# Reading a nanobody interface with a DUF469 domain-containing protein

The target was a DUF469 domain-containing protein from Pseudomonadota.

Target sequence: MAKQQRSRRLRKKLHIDEFQELGFSIAWRFAEGTPEEQLDKTVDALIDEVIEPNGLAFDGSGYLAWEGLICLQQTGKCTDEHRELVRKWLNDKQLQDVQVSELFDVWWD

Starting nanobody (VHH) binder, numbered sequentially rather than by an antibody scheme: QVQLVESGGGLVQAGGSLRLSCAASGFTFSRATLHWYRQAPGKEREWVAAISWSGGRTHYADSVKGRFTISRDNAKNTVYLQMNSLKPEDTAVYYCNVKIHSVITGKQDYWGQGTQVTVSA

Structure prediction before any mutation:
Amino acid sequence: MAKQQRSRRLRKKLHIDEFQELGFSIAWRFAEGTPEEQLDKTVDALIDEVIEPNGLAFDGSGYLAWEGLICLQQTGKCTDEHRELVRKWLNDKQLQDVQVSELFDVWWD
Amino acid sequence: QVQLVESGGGLVQAGGSLRLSCAASGFTFSRATLHWYRQAPGKEREWVAAISWSGGRTHYADSVKGRFTISRDNAKNTVYLQMNSLKPEDTAVYYCNVKIHSVITGKQDYWGQGTQVTVSA
């Protein structure tokens, strides 16, 4: 108990094992000639329809070519289900070169 | 292409303060987790502090907790380490470190060249 408790405190402090935080990155491209208003609408829709309802956060940037990072709003691990949900949503939009990374450790990878 | 340049090191008396800066370029700063490490002569490099990509969470080694503060300014692409109540054992070269993960370029881990901090008794 005492030895386990000290190990748990260190694991929590270093964000490893059960305190690991996992996220993933995504990328896509809009077709050339896509109006700027449509770029903004698509990103807003991603946030409103996928990111926020699933307790995720997204930090991305771009113009026609976009990339960004997805993590949980709270401490925790994104899952492969989150990755697949985002991939399917992006593939259902007329976007090019959709990529979704494997999960990675947001602190130590 | 990725560059991290530390500055703000120097000689200071025990009890004093210094502010280190790390200017970053060649990557999207707002999506990077930033760390400070330090290495004293003859010792292994040790982790000092980290700040999340959002800036909302910070973590510190026990040896510096309560005395050091990591922060970031995404408009200036700069991460800072405010060091207060300095002790001789804080004497080291301080390194800025960034961990980048991009689905396009993969995982990458970059280090600055370091800035010397010397704390005299």

Every structure and every effect on binding described here was computed, not measured.

## Step 1: His35 to Asp and Ala50 to Pro

The binder's His35, in CDR1, became Asp, and its Ala50, in CDR2, became Pro. His35 had hydrogen-bonded to the backbone of target Trp107 and rested against target Trp108, while Ala50 had touched Trp107.

With both substitutions, binding was expected to decrease, so the starting design remained the baseline. The variant could not be placed reliably on the target, and this step alone could not apportion the loss between the two changes.

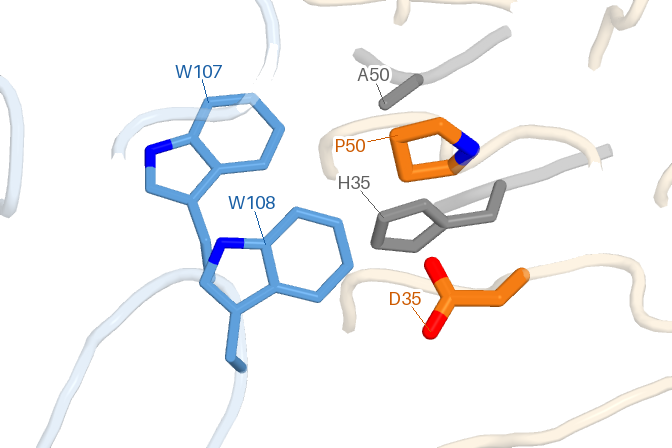
His35 to Asp and Ala50 to Pro, with old side chains gray, new ones orange, and target Trp107 and Trp108 blue. Throughout, dashed lines are the polar contacts of just the one model drawn; the discussion ignores those that don't recur across predictions.

## Step 2: Trp53 to Gln

Binder Trp53, in CDR2, was changed to Gln. Its ring had lain against target Leu69, Cys71 and Val106.

The variant was predicted to bind about equally well and was not kept. Gln53 only grazed Leu69 and Val106, while binder Arg31 traded its salt bridge with target Glu67 for a hydrogen bond to the backbone of target Asp59. Either the large ring contributed little, or shifts elsewhere compensated.

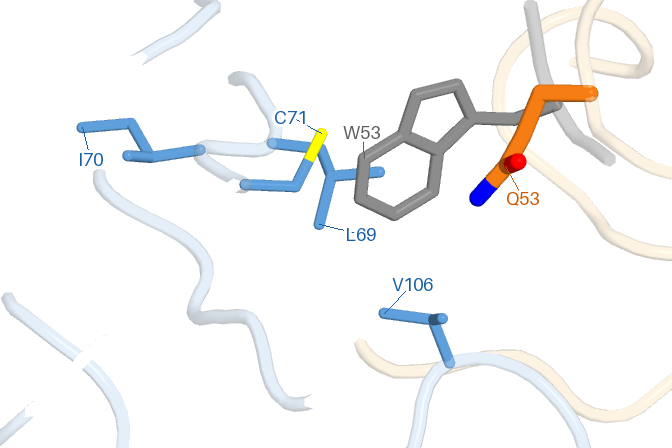
Trp53 to Gln, beside target Leu69, Cys71 and Val106.

## Step 3: Arg57 to Leu

Leu replaced the binder's Arg57, a CDR2 residue that had formed a salt bridge with target Glu21 and leaned on target Trp107.

Predicted engagement of the target waned, and Arg57 stayed. No trustworthy model of the complex emerged, but Leu cannot pair with a carboxylate, so losing the salt bridge was a plausible cause.

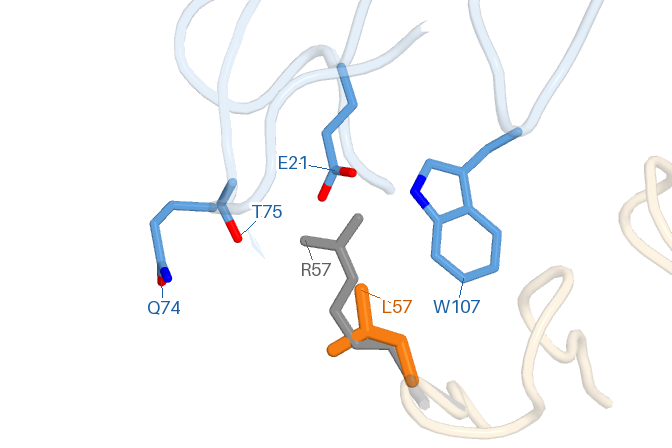
Arg57 to Leu, laid onto the baseline's pose near target Glu21 and Trp107.

## Step 4: Ser52 to Leu

The binder's Ser52, in CDR2, had touched target Trp107 and was changed to Leu.

This substitution was flagged as probably far tighter in the prediction, and it entered the baseline. Leu52 contacted both Val106 and Trp107 of the target, suggesting that a longer side chain buried hydrophobic surface that Ser had left exposed. Hydrogen bonds also appeared from binder His59 to the backbone of target Lys13, and from binder His101 to target Ser25.

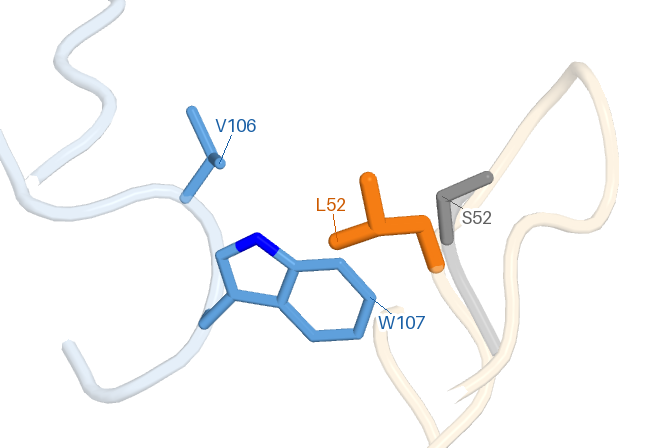
Ser52 to Leu, beside target Val106 and Trp107.

## Step 5: Ala50 to Pro

Binder Ala50, which sat against target Trp107, was changed to Pro, this time alone.

The computed outcome was a binder likely looser than the baseline, so Ala50 was retained. Pro50 still touched Trp107, but binder His101 lost its hydrogen bond to target Ser25, and binder Arg31 lost contact with target Glu67. Proline restricts the backbone and lacks an amide hydrogen, so it may have distorted the start of CDR2.

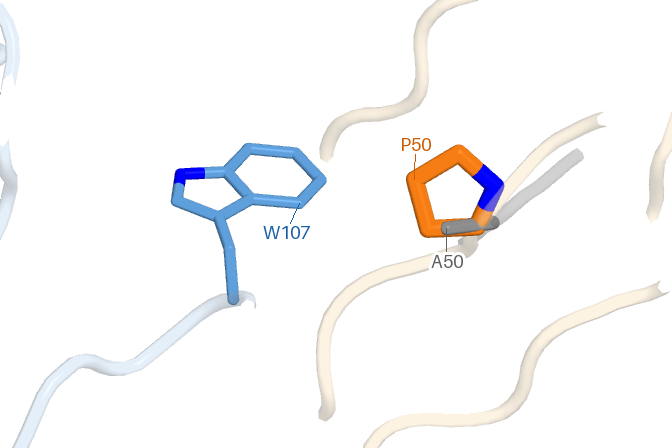
Ala50 to Pro, beside target Trp107.

## Step 6: Thr33 to Trp

Trp replaced the binder's Thr33, a CDR1 residue that had hydrogen-bonded to the backbone of target Val106.

Predicted affinity fell sharply relative to the baseline, and the substitution was dropped. The variant had no dependable bound arrangement. Presumably the bulky indole neither fitted so close to the target's backbone nor reproduced the hydroxyl's bond.

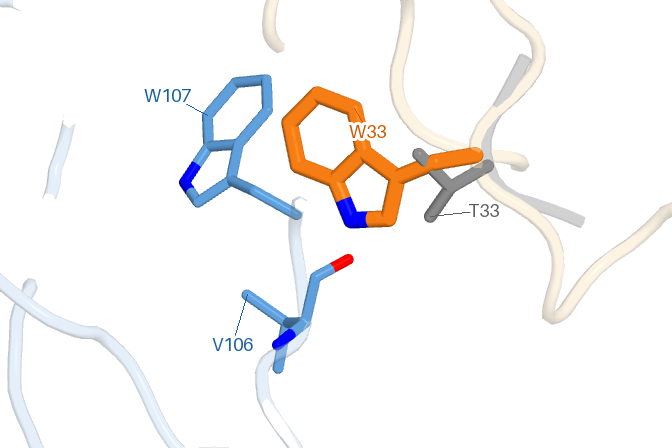
Thr33 to Trp, laid onto the baseline's pose near target Val106 and Trp107.

## Step 7: Ser30 to Phe

The binder's Ser30, in CDR1, had only brushed target Asp59 and was changed to Phe.

Binding was expected to stay level with the baseline, which kept Ser30. Phe30 settled against target Ser61, while binder Arg31 lost contact with Asp59. A ring resting on a small polar residue probably buried little useful surface.

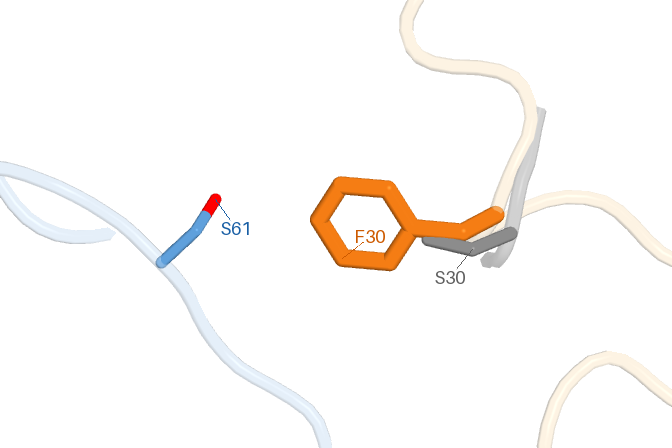
Ser30 to Phe, beside target Ser61.

## Step 8: Ser54 to Asn and Ile104 to Tyr

The binder's Ser54, in CDR2, became Asn, and its Ile104, in CDR3, became Tyr. Ser54 had scarcely reached target Asp59, and Ile104 had covered target Ala27.

The variant was predicted to bind better, and both substitutions were carried forward. Asn54 now met target Cys71, and Tyr104 stayed on Ala27, although binder Ser102 lost its hydrogen bond to target Glu67. The Cys71 contact or the broad aromatic face might have helped, but neither substitution was tested alone.

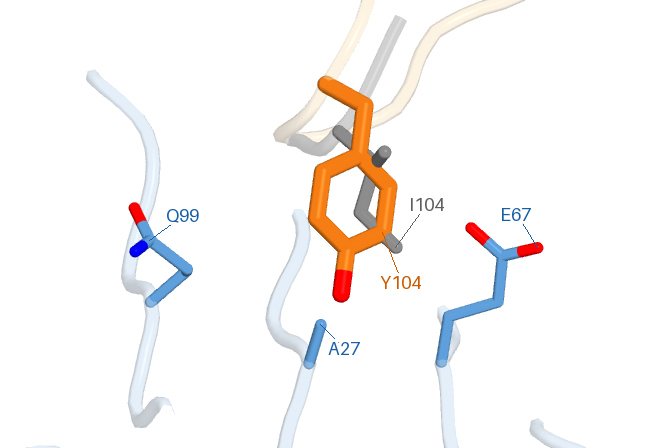
Ile104 to Tyr, beside target Ala27, Glu67 and Gln99.

## Step 9: Arg31 to Asp

Binder Arg31, in CDR1, was changed to Asp. It had hydrogen-bonded to target Ser61 and stretched across target Asp59, Gly68 and Leu69.

Modelled engagement weakened, so Arg31 remained. Asp31 gave up those contacts and put a negative charge near Asp59. Lost reach and charge repulsion probably both mattered, even though binder Ser102 regained its bond to target Glu67.

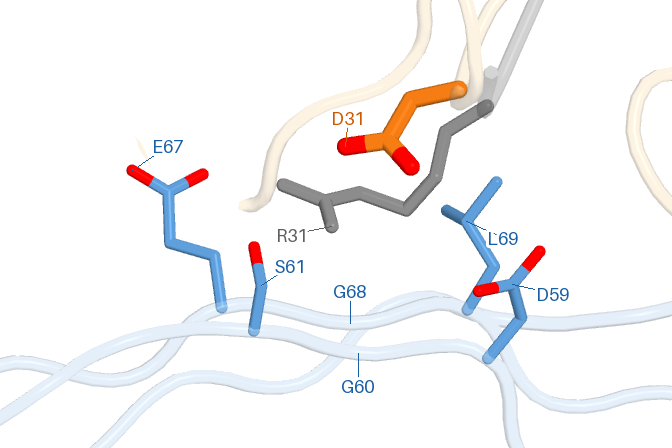
Arg31 to Asp, beside target Asp59, Ser61, Glu67, Gly68 and Leu69.

## Step 10: Leu52 to Lys

Lys replaced the binder's Leu52, which had covered target Val106 and Trp107.

The prediction marked this variant as probably indistinguishable from the baseline, and Leu52 stayed. Lys52 preserved both contacts and added a salt bridge with target Glu21. Its hydrocarbon stem apparently stood in for Leu, while the cost of stripping water from the charges may have cancelled the bridge's benefit.

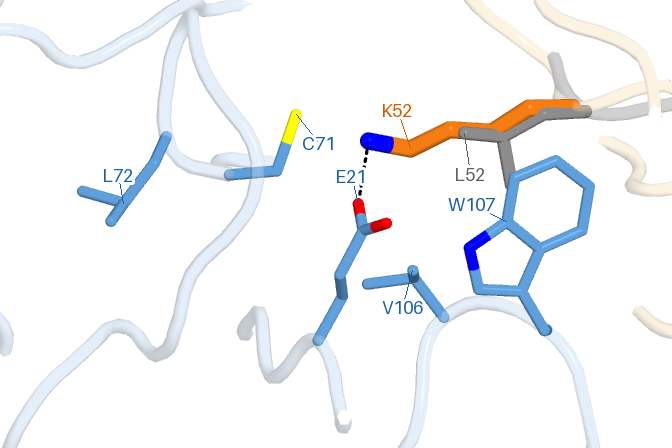
Leu52 to Lys, beside target Glu21, Val106 and Trp107.

## Step 11: Ala50 to Gly and Leu52 to Glu

In the binder's CDR2, Ala50 became Gly and Leu52 became Glu. Both had touched target Trp107, and Leu52 had also touched target Val106.

The binder was computed to be much looser, and neither substitution was kept. Gly50 hardly reached Trp107, and Glu52 left Val106 while sitting near the similarly charged target Glu21. Binder Arg57 also came away from Trp107. Repulsion and thinner packing were likely contributors, though the two substitutions' effects could not be separated.

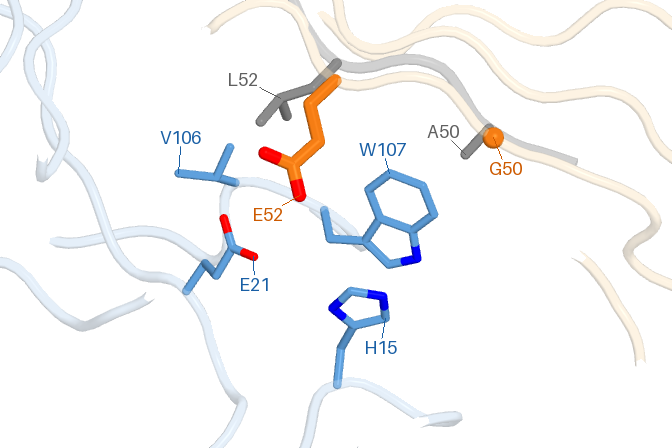
Ala50 to Gly and Leu52 to Glu, beside target His15, Glu21, Val106 and Trp107.

## Step 12: Thr58 to Lys

The binder's Thr58, in CDR2, had made only glancing contact with target Trp107 and was changed to Lys.

Predicted affinity was maintained, and the baseline did not change. Lys58 was just as marginal to Trp107, suggesting that this side chain played little part in the interface.

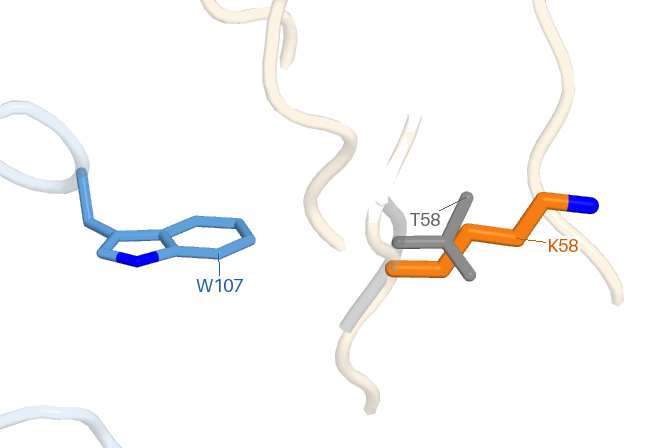
Thr58 to Lys, beside target Trp107.

## Step 13: Trp53 to Phe

Binder Trp53 was changed to Phe. In this baseline it had contacted target Asp59, Leu69, Cys71, Phe104 and Val106.

With the smaller ring, binding was expected to hold level, and Trp53 was retained. Phe53 kept Leu69, Cys71 and Val106 but not the others. Together with the earlier Gln variant, this implied a tolerant position despite its broad footprint.

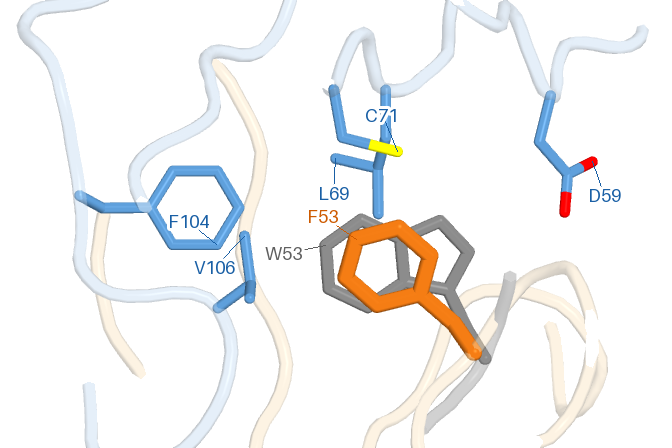
Trp53 to Phe, beside target Asp59, Leu69, Cys71, Phe104 and Val106.

## Step 14: Val103 to Ala

Ala replaced the binder's Val103, in CDR3. Val103 had nestled among target Ser25, Ile26, Gln99, Val100 and Ser101, with its backbone hydrogen-bonded to Ser25.

The variant was predicted to bind about as well and was not adopted. Ala103 lost Val100 and Ser101, but reached target Ala27 and kept the backbone bond. The branched side chain therefore seemed dispensable.

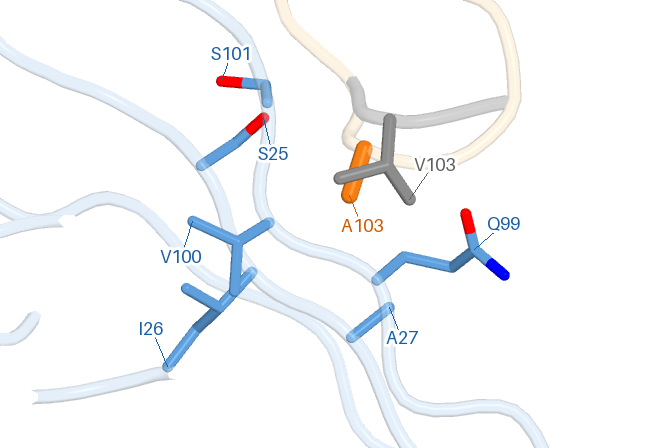
Val103 to Ala, beside target Ser25 to Ala27 and Gln99 to Ser101.

## Step 15: Tyr104 to Asn

The binder's Tyr104, which lay over target Ala27, was changed to Asn.

Computed engagement of the target declined, so Tyr104 stayed. Asn104 hydrogen-bonded to target Gln99 but no longer covered Ala27. The new polar bond apparently did not repay the lost nonpolar contact.

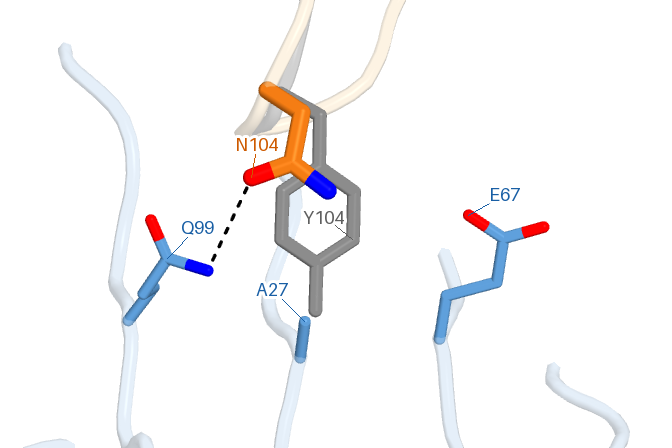
Tyr104 to Asn, beside target Ala27, Glu67 and Gln99.

## Step 16: His35 to Ile

Ile replaced binder His35, which had hydrogen-bonded to the backbone of target Trp107 and touched target Trp108.

The prediction flagged this variant as probably looser, and His35 was kept. Ile35 still met Trp108 but could not make the hydrogen bond. That bond likely mattered, a reading consistent with step 1, since Asp is also a poor hydrogen-bond donor.

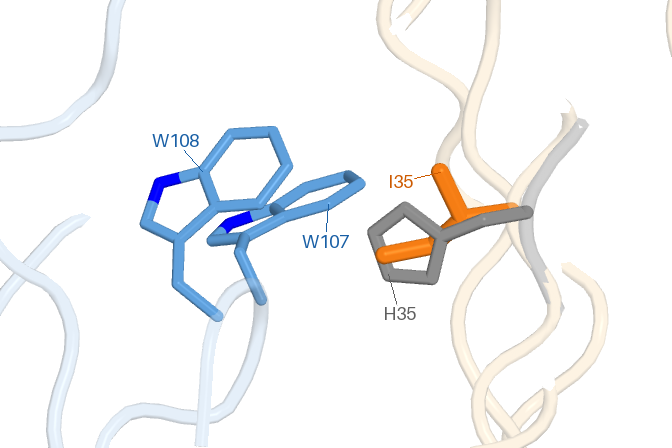
His35 to Ile, beside target Trp107 and Trp108.

## Step 17: His59 to Glu

The binder's His59, in CDR2, had rested against target His15 and Trp107 and was changed to Glu.

The modelled outcome was a binder likely tighter than before, and Glu59 joined the baseline. It kept both contacts and added a hydrogen bond to His15, for which a carboxylate is a good acceptor. Closer seating may also have helped: binder Thr33 met Trp107, binder Trp47 met target Leu14, and the backbone of binder Tyr60 bonded to target Lys13.

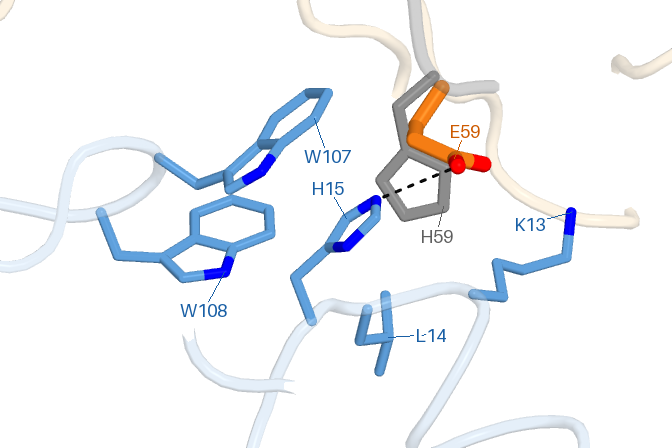
His59 to Glu, beside target Lys13, Leu14, His15 and Trp107.

## Step 18: Tyr104 to Phe

Binder Tyr104, still on target Ala27, was changed to Phe.

Predicted affinity was essentially unchanged, and Tyr104 remained. The new ring touched Ala27 and target Glu67. Set beside the Asn result, this suggested that the nonpolar surface mattered and the hydroxyl was optional.

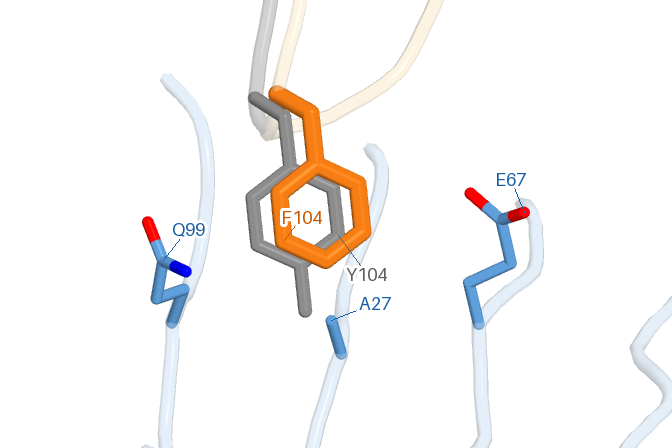
Tyr104 to Phe, beside target Ala27, Glu67 and Gln99.

## What the predictions favored

The best design carried Ser52 to Leu, Ser54 to Asn, His59 to Glu and Ile104 to Tyr. It had a confidently modelled interface and was predicted to bind far better than the start.

Final sequence: QVQLVESGGGLVQAGGSLRLSCAASGFTFSRATLHWYRQAPGKEREWVAAILWNGGRTEYADSVKGRFTISRDNAKNTVYLQMNSLKPEDTAVYYCNVKIHSVYTGKQDYWGQGTQVTVSA

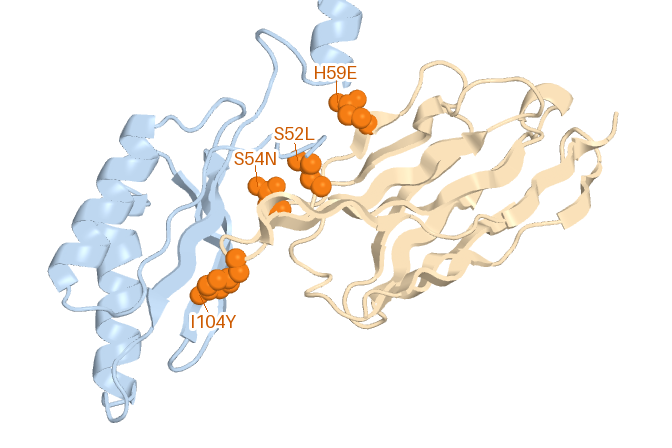
The whole final complex, with the target pale blue, the binder pale orange and the side chains that differ from the start as orange spheres.

The predictions favored a binder that enclosed target Val106, Trp107 and Trp108. Binder Thr33 and His35 hydrogen-bonded to the backbone of that stretch, Ala50 fitted beside it, and position 52 needed a long hydrocarbon segment, from Leu or Lys.

Around this core, they favored complementary polar side chains on the binder: Arg57 facing target Glu21, Glu59 facing target His15, and Arg31 near target Asp59 and Ser61. Binder position 104 suited an aromatic ring over target Ala27, whereas positions 30, 53, 58 and 103 tolerated the substitutions tried without benefit.

The binder changes to avoid, by these predictions, were great bulk at 33, loss of the hydrogen bond at 35, proline at 50, loss of the positive charge at 57, a small polar residue at 104, and an acidic residue at 31 or, less certainly, at 52.